# Reshaping an antibody interface against a DUF386 protein

The target is a DUF386 domain-containing protein from Gammaproteobacteria: MLYANINHLGAQVPYIHASFQQWIKEAVQIASAAEPGKYQLAQQDVFVVVAEATTEPQQQRQAEIHKNYIDVQILLSGKERLGYGLYPPTEYAELDALENDVVLFDSVSDEQFIDLNAGDFVIFYPNEPHRPLCASDEICAVKKAIVKIPRALCK

The starting binder is an antibody Fv: VH: EVQLVESGGGLIQPGGSLRLSCSASEFNIDDYHMTWVRQAPGKGLEWVSIIASGGRTYYADSVKGRFSISRDDSRNTLYLQMNSLRAEDTAVYYCARGPVDDSSSSYGGPLSIWGQGTMVTVSS VL: QSALTQPPSASGSPGQSVTISCTGTRSDVGEGRAVSWYQQHPGKAPKLIISEISIRPSGVPARFSGSKSGNRASLTVSGLQTEDEADYYCSSRGNGPYTQVFGTGTKVTVL

The two are predicted to dock like this:
Amino acid sequence: MLYANINHLGAQVPYIHASFQQWIKEAVQIASAAEPGKYQLAQQDVFVVVAEATTEPQQQRQAEIHKNYIDVQILLSGKERLGYGLYPPTEYAELDALENDVVLFDSVSDEQFIDLNAGDFVIFYPNEPHRPLCASDEICAVKKAIVKIPRALCK
Amino acid sequence: EVQLVESGGGLIQPGGSLRLSCSASEFNIDDYHMTWVRQAPGKGLEWVSIIASGGRTYYADSVKGRFSISRDDSRNTLYLQMNSLRAEDTAVYYCARGPVDDSSSSYGGPLSIWGQGTMVTVSS
Amino acid sequence: QSALTQPPSASGSPGQSVTISCTGTRSDVGEGRAVSWYQQHPGKAPKLIISEISIRPSGVPARFSGSKSGNRASLTVSGLQTEDEADYYCSSRGNGPYTQVFGTGTKVTVL
Repeated sequence: MLYANINHLGAQVPYIHASFQQWIKEAVQIASAAEPGKYQLAQQDVFVVVAEATTEPQQQRQAEIHKNYIDVQILLSGKERLGYGLYPPTEYAELDALENDVVLFDSVSDEQFIDLNAGDFVIFYPNEPHRPLCASDEICAVKKAIVKIPRALCK
Repeated sequence: EVQLVESGGGLIQPGGSLRLSCSASEFNIDDYHMTWVRQAPGKGLEWVSIIASGGRTYYADSVKGRFSISRDDSRNTLYLQMNSLRAEDTAVYYCARGPVDDSSSSYGGPLSIWGQGTMVTVSS
Repeated sequence: QSALTQPPSASGSPGQSVTISCTGTRSDVGEGRAVSWYQQHPGKAPKLIISEISIRPSGVPARFSGSKSGNRASLTVSGLQTEDEADYYCSSRGNGPYTQVFGTGTKVTVL
């Protein structure tokens, strides 16, 4: 998990895979002009989901993990609270794959929360629980870009 | 252009069956929540069914056990199998595209793309 | 799951504003949940005009606006034009996973 801002990429993400900065920049450029939907990046198998959504009270949100994709959750407008934890649920921790690369669940061990402002992003690695679209104070309309990066590209 | 086209409607007797199809153009239905909505003549919109990630399906109480939603990703086509049809099932049936099915949403709307609908008439 | 409540009709002259309400009937369906709006002309498919409370999809005129306060959502059509004569439906998340509920519908007449 890495918490950063799109206006400080060179300072905040210099020690991760070099292509992450380029993919984040490309995704933000696509999303700034795009309607909600799924868009390919120049790198084959890397794509961005552009979403317009509304936050909900935490108790109405589920958490999730992925096995094969790295999620870069970029907030473009509005305010969003993200839940996260260090450990997936035991029943899913040892699986090699998930149907559609996701499982949803309600409880995250020792869950922590981050409040994002526009331009903030979080990188969630495979097996890292995250609970998106939580309301911080009030429900809020948001625009997000979610970059999906296959873990196999980062070996 | 991004487009949905329904087909398979028609006149059927009570107790009969029909299969509706919805062909998608310029996007992969596999990536999105896909929904059927119906509208009886002179009435409002009624949510019928959704197919989400992994083939998970959900139904309105009025059609549970009688209707079955499915998709064929290789043909980029959504289906609604309607069995044990009743007079109250008479409606225009729309297929509609919801949000990207990326696991961060357990909500099937809003519905951004709609087909033009296909009419189902159940009459003796 | 009960439909969301809308007034059955609303009217205005060209250039006026019309506001349509959308209210949940039994639960927090409108409370804590986003509401979207659809326009339907006679014989045509519905069209999404307001997404997620106040987001206006590309190509939707700026005279359409949405808001929410408590369990009431509102669609406002300002500068009413003759082509705005249509049926309008609100929608929100239902009580079950992935379920949706529509409003009862409002017929807007341009006088």

The site combines exposed strand residues, among them target Gly37, Val49, Ala53 and Thr54, with charged side chains such as Lys38, Glu56, Arg61 and Glu64. Heavy-chain loops cover Gly37 and Lys38 and reach across to Glu64 and Val102, while light-chain loops lie along target Glu52 to Glu56.

All structures and binding outcomes here are computed, not measured. Numbering is sequential along each chain. Each design is built on and compared with the reference, the best design so far.

## Design 1

Heavy-chain p.Tyr32Gln comes with light-chain p.Arg93Asp. The CDR-H1 tyrosine rests against target Gly37 and hydrogen-bonds to the Lys38 backbone; the CDR-L3 arginine forms a salt bridge with target Glu56.

The predicted outcome is a steep decline in binding, with no reliable pose. Losing the ring or placing an acid near Glu56 could be responsible, but the pair cannot separate them.

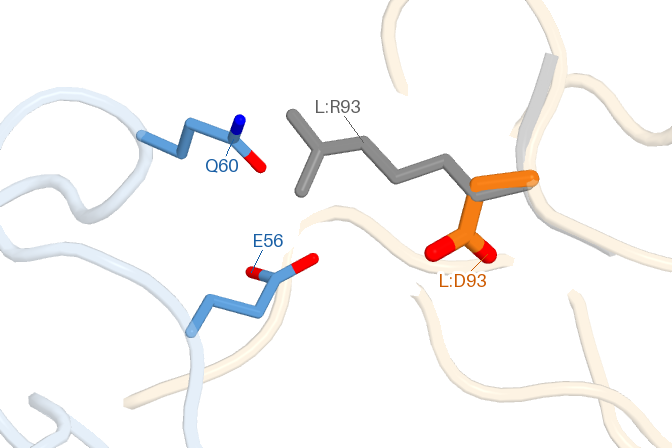
Light-chain p.Arg93Asp is overlaid on the reference pose near target Glu56 and Gln60, with the old side chain gray, the new orange and target residues blue. The close-ups each come from a single predicted structure, whose polar contacts are dashed; the description keeps to bonds found in a majority of the models.

## Design 2

Heavy-chain p.Val100Ile lengthens a CDR-H3 side chain that sits against target Gly37 and Val49.

The variant is predicted to associate less readily than the reference, and its placement is uncertain. Both residues are hydrophobic and β-branched, so the likely problem is room for the extra carbon.

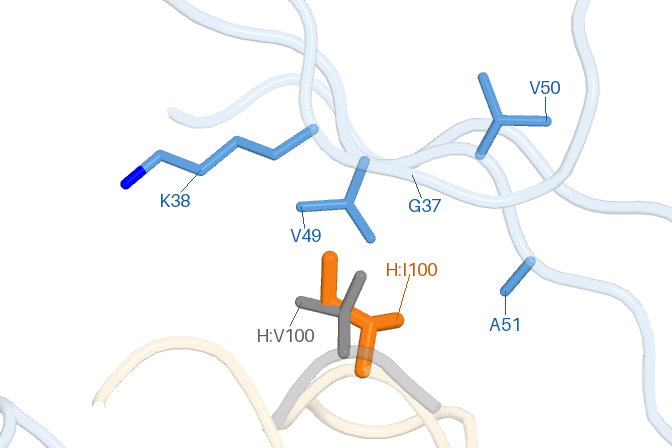
Heavy-chain p.Val100Ile is shown with target Gly37, Lys38 and Val49.

## Design 3

Heavy-chain p.Ser104Met replaces a CDR-H3 serine that touches target Pro132 and hydrogen-bonds through its backbone to Arg61.

The computed call is no real difference, so serine stays. Methionine keeps the backbone bond, which needs no particular side chain, and contacts target Ile146 in place of Pro132, apparently an even trade.

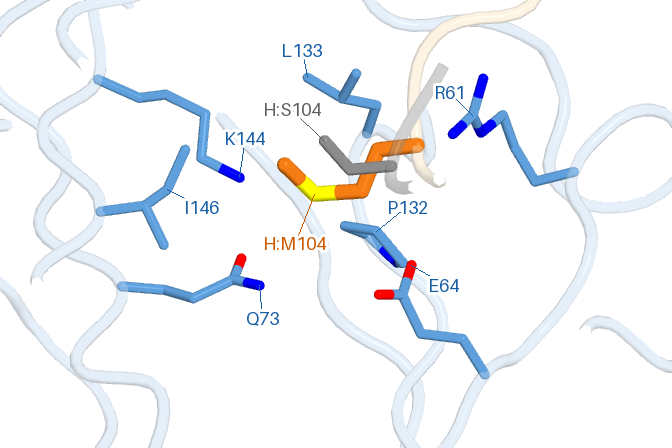
Heavy-chain p.Ser104Met is shown among target Arg61, Pro132 and Ile146.

## Design 4

Heavy-chain p.Tyr32Thr changes only the tyrosine lying on target Gly37 and bonded to the Lys38 backbone.

According to the model, the swap sharply decreases binding, and no dependable pose emerges. Threonine has a hydroxyl too, but probably holds it too close to the main chain to reach the same partner.

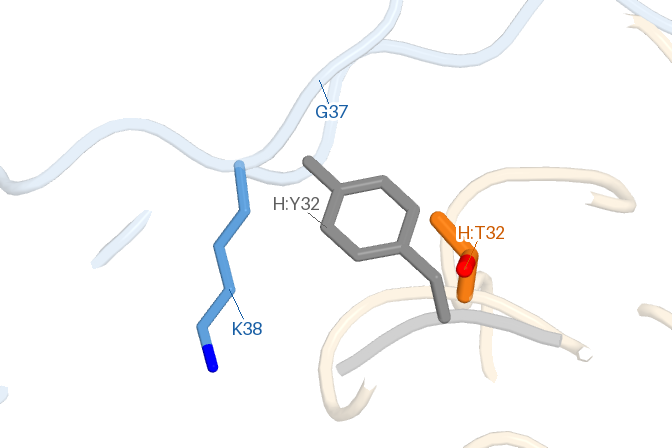
Heavy-chain p.Tyr32Thr is shown beside target Gly37 and Lys38.

## Design 5

Heavy-chain p.Tyr32Val puts a small hydrophobic residue at the same contact with target Gly37 and Lys38.

With this swap, the modelled interaction is severely undermined. The complex cannot be placed with confidence; valine presumably offers too little surface, and its side chain cannot hydrogen-bond.

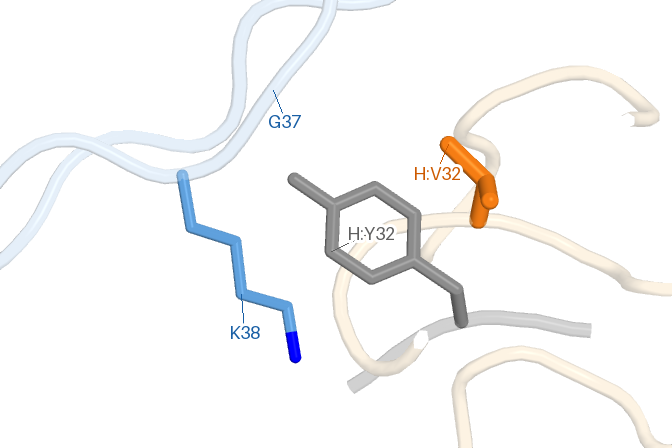
Heavy-chain p.Tyr32Val is shown beside target Gly37 and Lys38.

## Design 6

Light-chain p.Ile55Arg adds a charge in CDR-L2, where isoleucine touches target Glu52 and Ala141.

Against the reference, the predicted result is a wash, and isoleucine stays. Arginine forms a salt bridge with target Glu52, which light-chain Glu52 now touches too, but the contact with target Ala141 goes. The cost of desolvating the charges may cancel the benefit of pairing them.

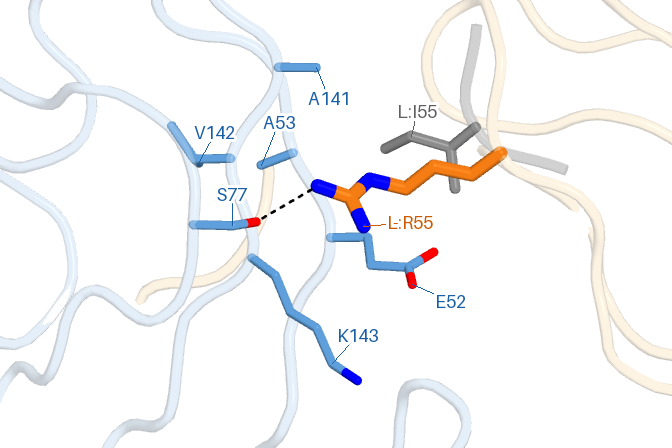
Light-chain p.Ile55Arg is shown with target Glu52, Ala141 and Lys143.

## Design 7

The swap is heavy-chain p.Asp31Ile, at a CDR-H1 aspartate that lies against target Lys38 and pairs with its charge.

The expected outcome is a large decline in binding. There is no trustworthy pose to inspect, but a branched hydrocarbon is plausibly a poor neighbour for the lysine's charged tip.

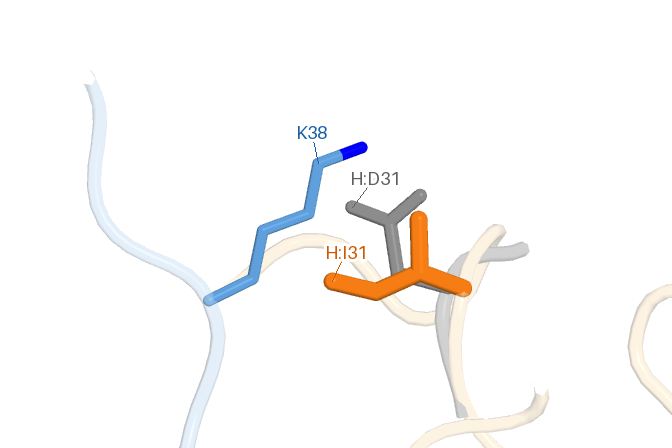
Heavy-chain p.Asp31Ile is overlaid on the reference pose beside target Lys38.

## Design 8

Heavy-chain p.Tyr32Leu substitutes a sizeable aliphatic side chain for the ring that meets target Gly37 and Lys38.

This variant is predicted to associate far less readily than the reference, without a settled pose. Hydrophobic bulk seems insufficient. Glycine leaves its backbone exposed, and a flat ring probably covers that surface better than a forked chain.

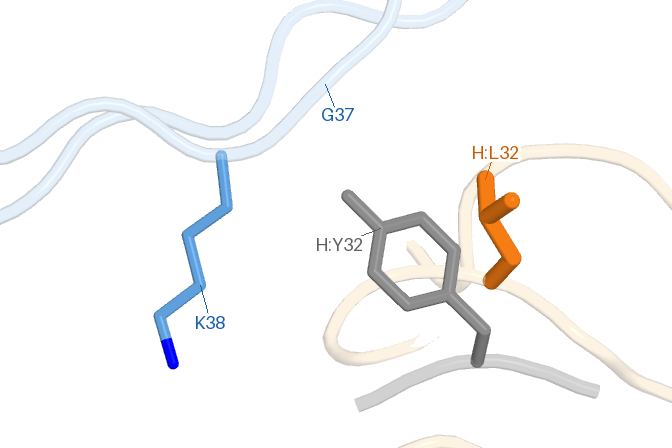
Heavy-chain p.Tyr32Leu is shown beside target Gly37 and Lys38.

## Design 9

Heavy-chain p.Tyr32Glu is paired with light-chain p.Gly32Asp. The tyrosine contacts target Gly37 and Lys38, while the CDR-L1 glycine only grazes target Glu56, Pro57, Gln60 and Ile139.

The computed call is far worse, with no convincing pose. Given the earlier single swaps, losing the tyrosine could explain it all, so little can be said about the aspartate.

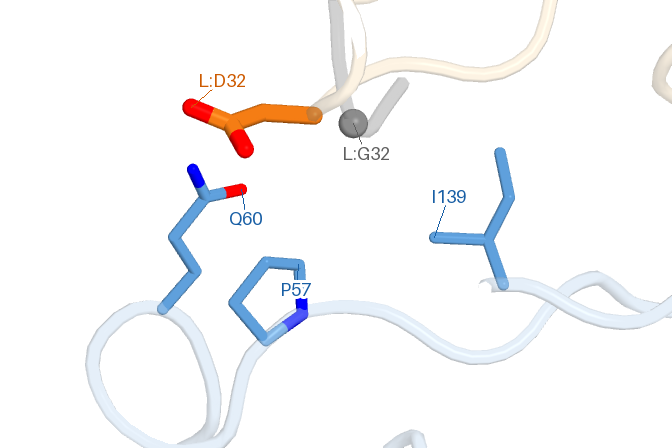
Light-chain p.Gly32Asp is overlaid on the reference pose near target Pro57, Gln60 and Ile139.

## Design 10

Heavy-chain p.Ser53Tyr and p.Ser104His come together. Ser53, in CDR-H2, hydrogen-bonds to target Asn100; Ser104 touches target Pro132 and bonds through its backbone to Arg61.

According to the model, the pair increases binding, and this becomes the reference. Tyrosine gives up target Asn100 to bond with Glu64 and lie against Val102 and Leu104. Histidine keeps the backbone bond, hydrogen-bonds to target Glu64 and Gln73, and nestles against Glu64, Pro132 and Ile146. Elsewhere, heavy-chain Ser106 gains a hydrogen bond to target Glu56, as does light-chain Glu31 to target Gln60. Polar rings plausibly suit this mixed acidic and hydrophobic surface, though neither swap can be credited alone.

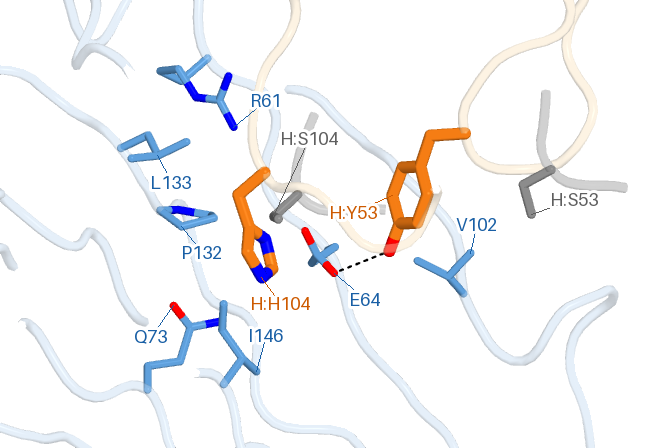
Heavy-chain p.Ser53Tyr and p.Ser104His are shown with target Glu64, Gln73, Val102 and Pro132.

## Design 11

Light-chain p.Gly30Glu alters a CDR-L1 position with no persistent target contact.

The modelled interaction is essentially undisturbed, and the swap is dropped. Glutamate finds no steady partner either, which probably explains the indifference. Heavy-chain Asp101 gains a salt bridge to target Lys38 and light-chain Ala34 meets target Thr54, without evident benefit.

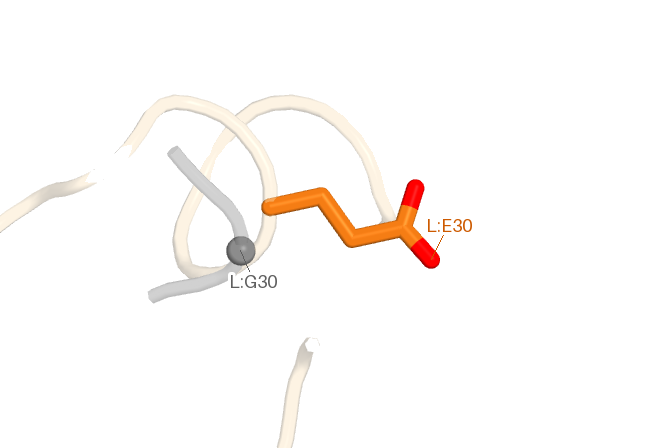
Light-chain p.Gly30Glu is shown with the old binder overlaid on the new pose and no target residue near enough to draw.

## Design 12

Heavy-chain p.Asp31Glu lengthens the acid paired with target Lys38, while heavy-chain p.Tyr53Glu removes the ring contacting target Glu64, Val102 and Leu104.

The predicted result is a wash, so the reference stands. Heavy-chain Glu31 still touches Lys38 but loses the salt bridge, and heavy-chain Glu53 sits near the like charge of Glu64. Light-chain Glu31 loses its bond to target Gln60, while heavy-chain Val100 gains contact with Lys38. These mostly unfavorable changes do not explain the tolerance.

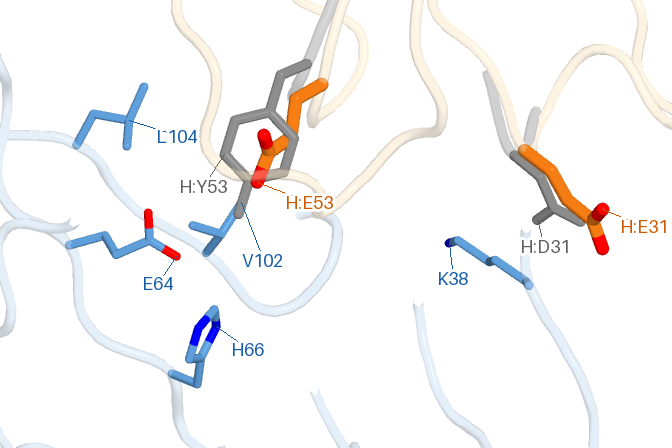
Heavy-chain p.Asp31Glu and p.Tyr53Glu are shown with target Lys38, Glu64, Val102 and Leu104.

## Design 13

The swaps are heavy-chain p.Ser106Asp in CDR-H3 and light-chain p.Arg33Lys in CDR-L1. The serine hydrogen-bonds to target Glu56; the arginine forms a salt bridge with that glutamate and bonds to target Gln60.

The expected outcome is a decline in binding. Aspartate pairs with target Arg61 but sits close to Glu56, and lysine keeps only the Gln60 bond. Adding negative charge near Glu56 while withdrawing a positive partner is the likely cost, though each swap's share is unknown.

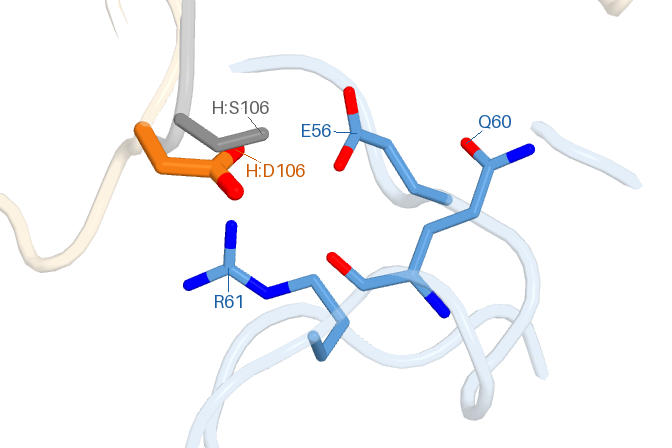
Heavy-chain p.Ser106Asp is shown with target Glu56, Gln60 and Arg61.

## Design 14

Light-chain p.Gly32Asp now comes alone, at a glycine that only brushes target Thr54 and Ile139.

The variant is predicted to associate more readily and becomes the reference. Aspartate rests against target Pro57. Heavy-chain Tyr53 adds packing with target Glu64, as do heavy-chain Val100 and Asp102 with target Lys38. Hydrogen bonds from light-chain Glu31 to target Gln60 and from light-chain Glu52 to the target Thr54 backbone disappear. With no new salt bridge, the gain may reflect a better fit or a less flexible loop. In Design 9, losing the tyrosine probably masked any benefit.

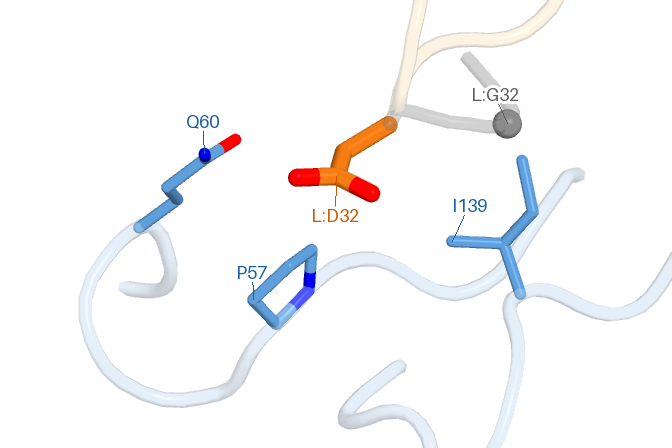
Light-chain p.Gly32Asp is shown with target Pro57, Gln60 and Ile139.

## Design 15

Light-chain p.Arg93Tyr replaces the arginine that pairs with target Glu56 and hydrogen-bonds to Gln60.

The computed call is worse. Tyrosine hardly reaches Glu56. Heavy-chain Val100 and Asp102 also lose their packing with target Lys38, and heavy-chain Ser106 its bond to target Arg61. A neutral ring apparently cannot replace a long, positive side chain beside this acid.

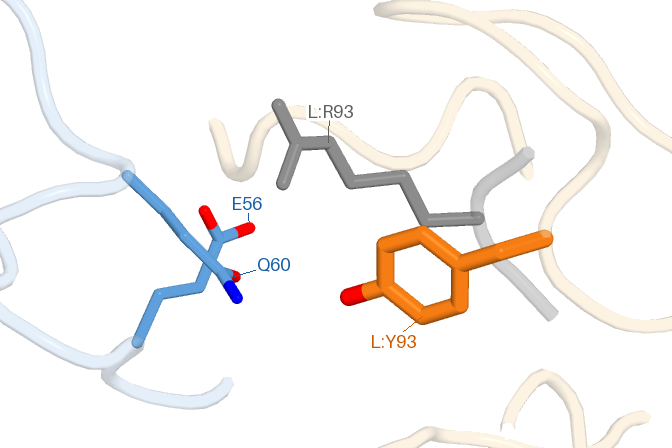
Light-chain p.Arg93Tyr is shown with target Glu56 and Gln60.

## Design 16

Heavy-chain p.Tyr53Asn shrinks the residue that bonds to target Glu64 and covers Val102 and Leu104.

According to the model, binding is about unchanged, and tyrosine stays. Asparagine merely skims Val102. Heavy-chain Arg56 leaves target Leu104, and heavy-chain Val100 and Asp102 lose packing with target Lys38, while light-chain Glu52 regains its bond to the target Thr54 backbone. The ring's contacts may be worth less than they look.

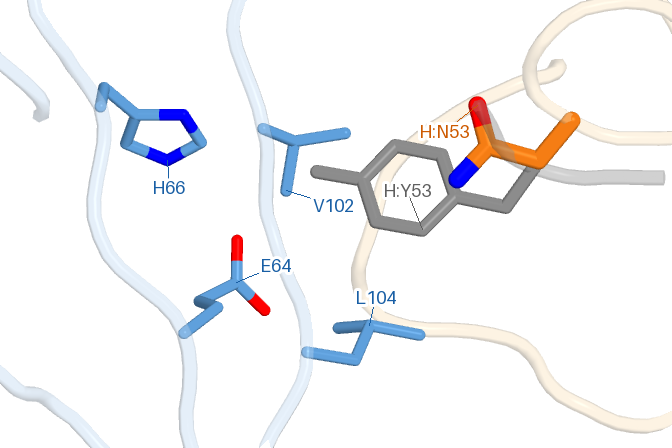
Heavy-chain p.Tyr53Asn is shown with target Glu64, His66, Val102 and Leu104.

## Design 17

Heavy-chain p.His104Ser restores the original serine. The histidine bonds to target Glu64 and Gln73, touches Pro132, and holds Arg61 through its own backbone.

Against the reference, the predicted result is a gain, and the swap is kept. Serine makes only glancing contacts, including target Leu133 and Ile146, but neighbouring heavy-chain Ser103 takes over the bonds to Arg61 and Glu64. Heavy-chain Asp102 loses its packing and salt bridge with target Lys38, and heavy-chain Ser106 its bond to Arg61. The smaller residue may let CDR-H3 settle with less strain; the contacts alone do not explain the gain.

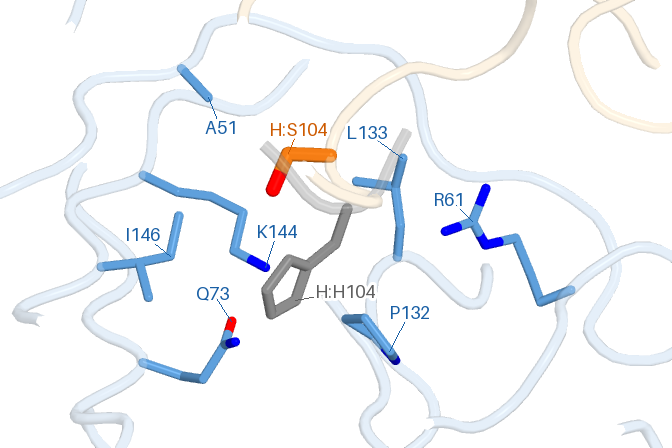
Heavy-chain p.His104Ser is shown among target Arg61, Gln73, Pro132, Leu133 and Ile146.

## What the predictions favor

The best overall is Design 17: VH: EVQLVESGGGLIQPGGSLRLSCSASEFNIDDYHMTWVRQAPGKGLEWVSIIAYGGRTYYADSVKGRFSISRDDSRNTLYLQMNSLRAEDTAVYYCARGPVDDSSSSYGGPLSIWGQGTMVTVSS VL: QSALTQPPSASGSPGQSVTISCTGTRSDVGEDRAVSWYQQHPGKAPKLIISEISIRPSGVPARFSGSKSGNRASLTVSGLQTEDEADYYCSSRGNGPYTQVFGTGTKVTVL

It is predicted to bind far better than the start, yet differs only by heavy-chain p.Ser53Tyr and light-chain p.Gly32Asp.

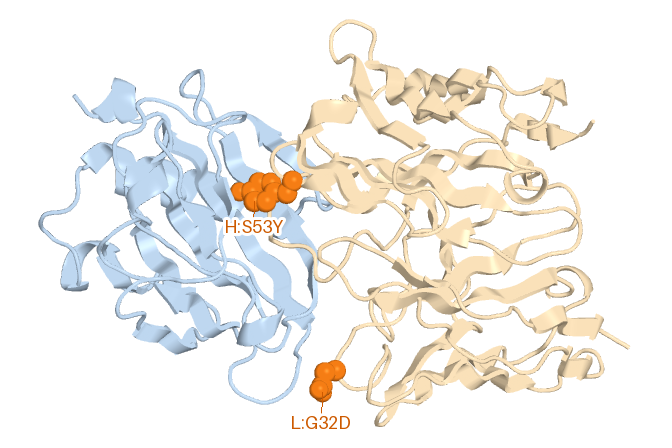
The final complex shows the target in pale blue and the binder in pale orange, with heavy-chain Tyr53 and light-chain Asp32 as orange spheres.

Around target Gly37, Lys38 and Val49, the predictions favor an acid at heavy-chain 31, tyrosine at heavy-chain 32 and a compact valine at heavy-chain 100. Avoid isoleucine at 31 or 100 and non-aromatic replacements at 32. That tyrosine was tested only in the starting background, against no other aromatic, and is not among the final design's main contacts.

Around target Glu56 and Gln60, they favor arginine at light-chain 93, with aspartate at light-chain 32 against target Pro57. Avoid combining an acid at heavy-chain 106 with lysine at light-chain 33. Light-chain Ala34 and Glu52, never varied, hold target Thr54 nearby.

Around target Arg61 and Glu64, the final background favors serine over histidine at heavy-chain 104, with heavy-chain Ser103 supplying the hydrogen bonds. Heavy-chain Tyr53 covers target Val102 and Leu104, although asparagine does about as well. Extra bulk or a new salt bridge does not by itself improve predicted binding to this target.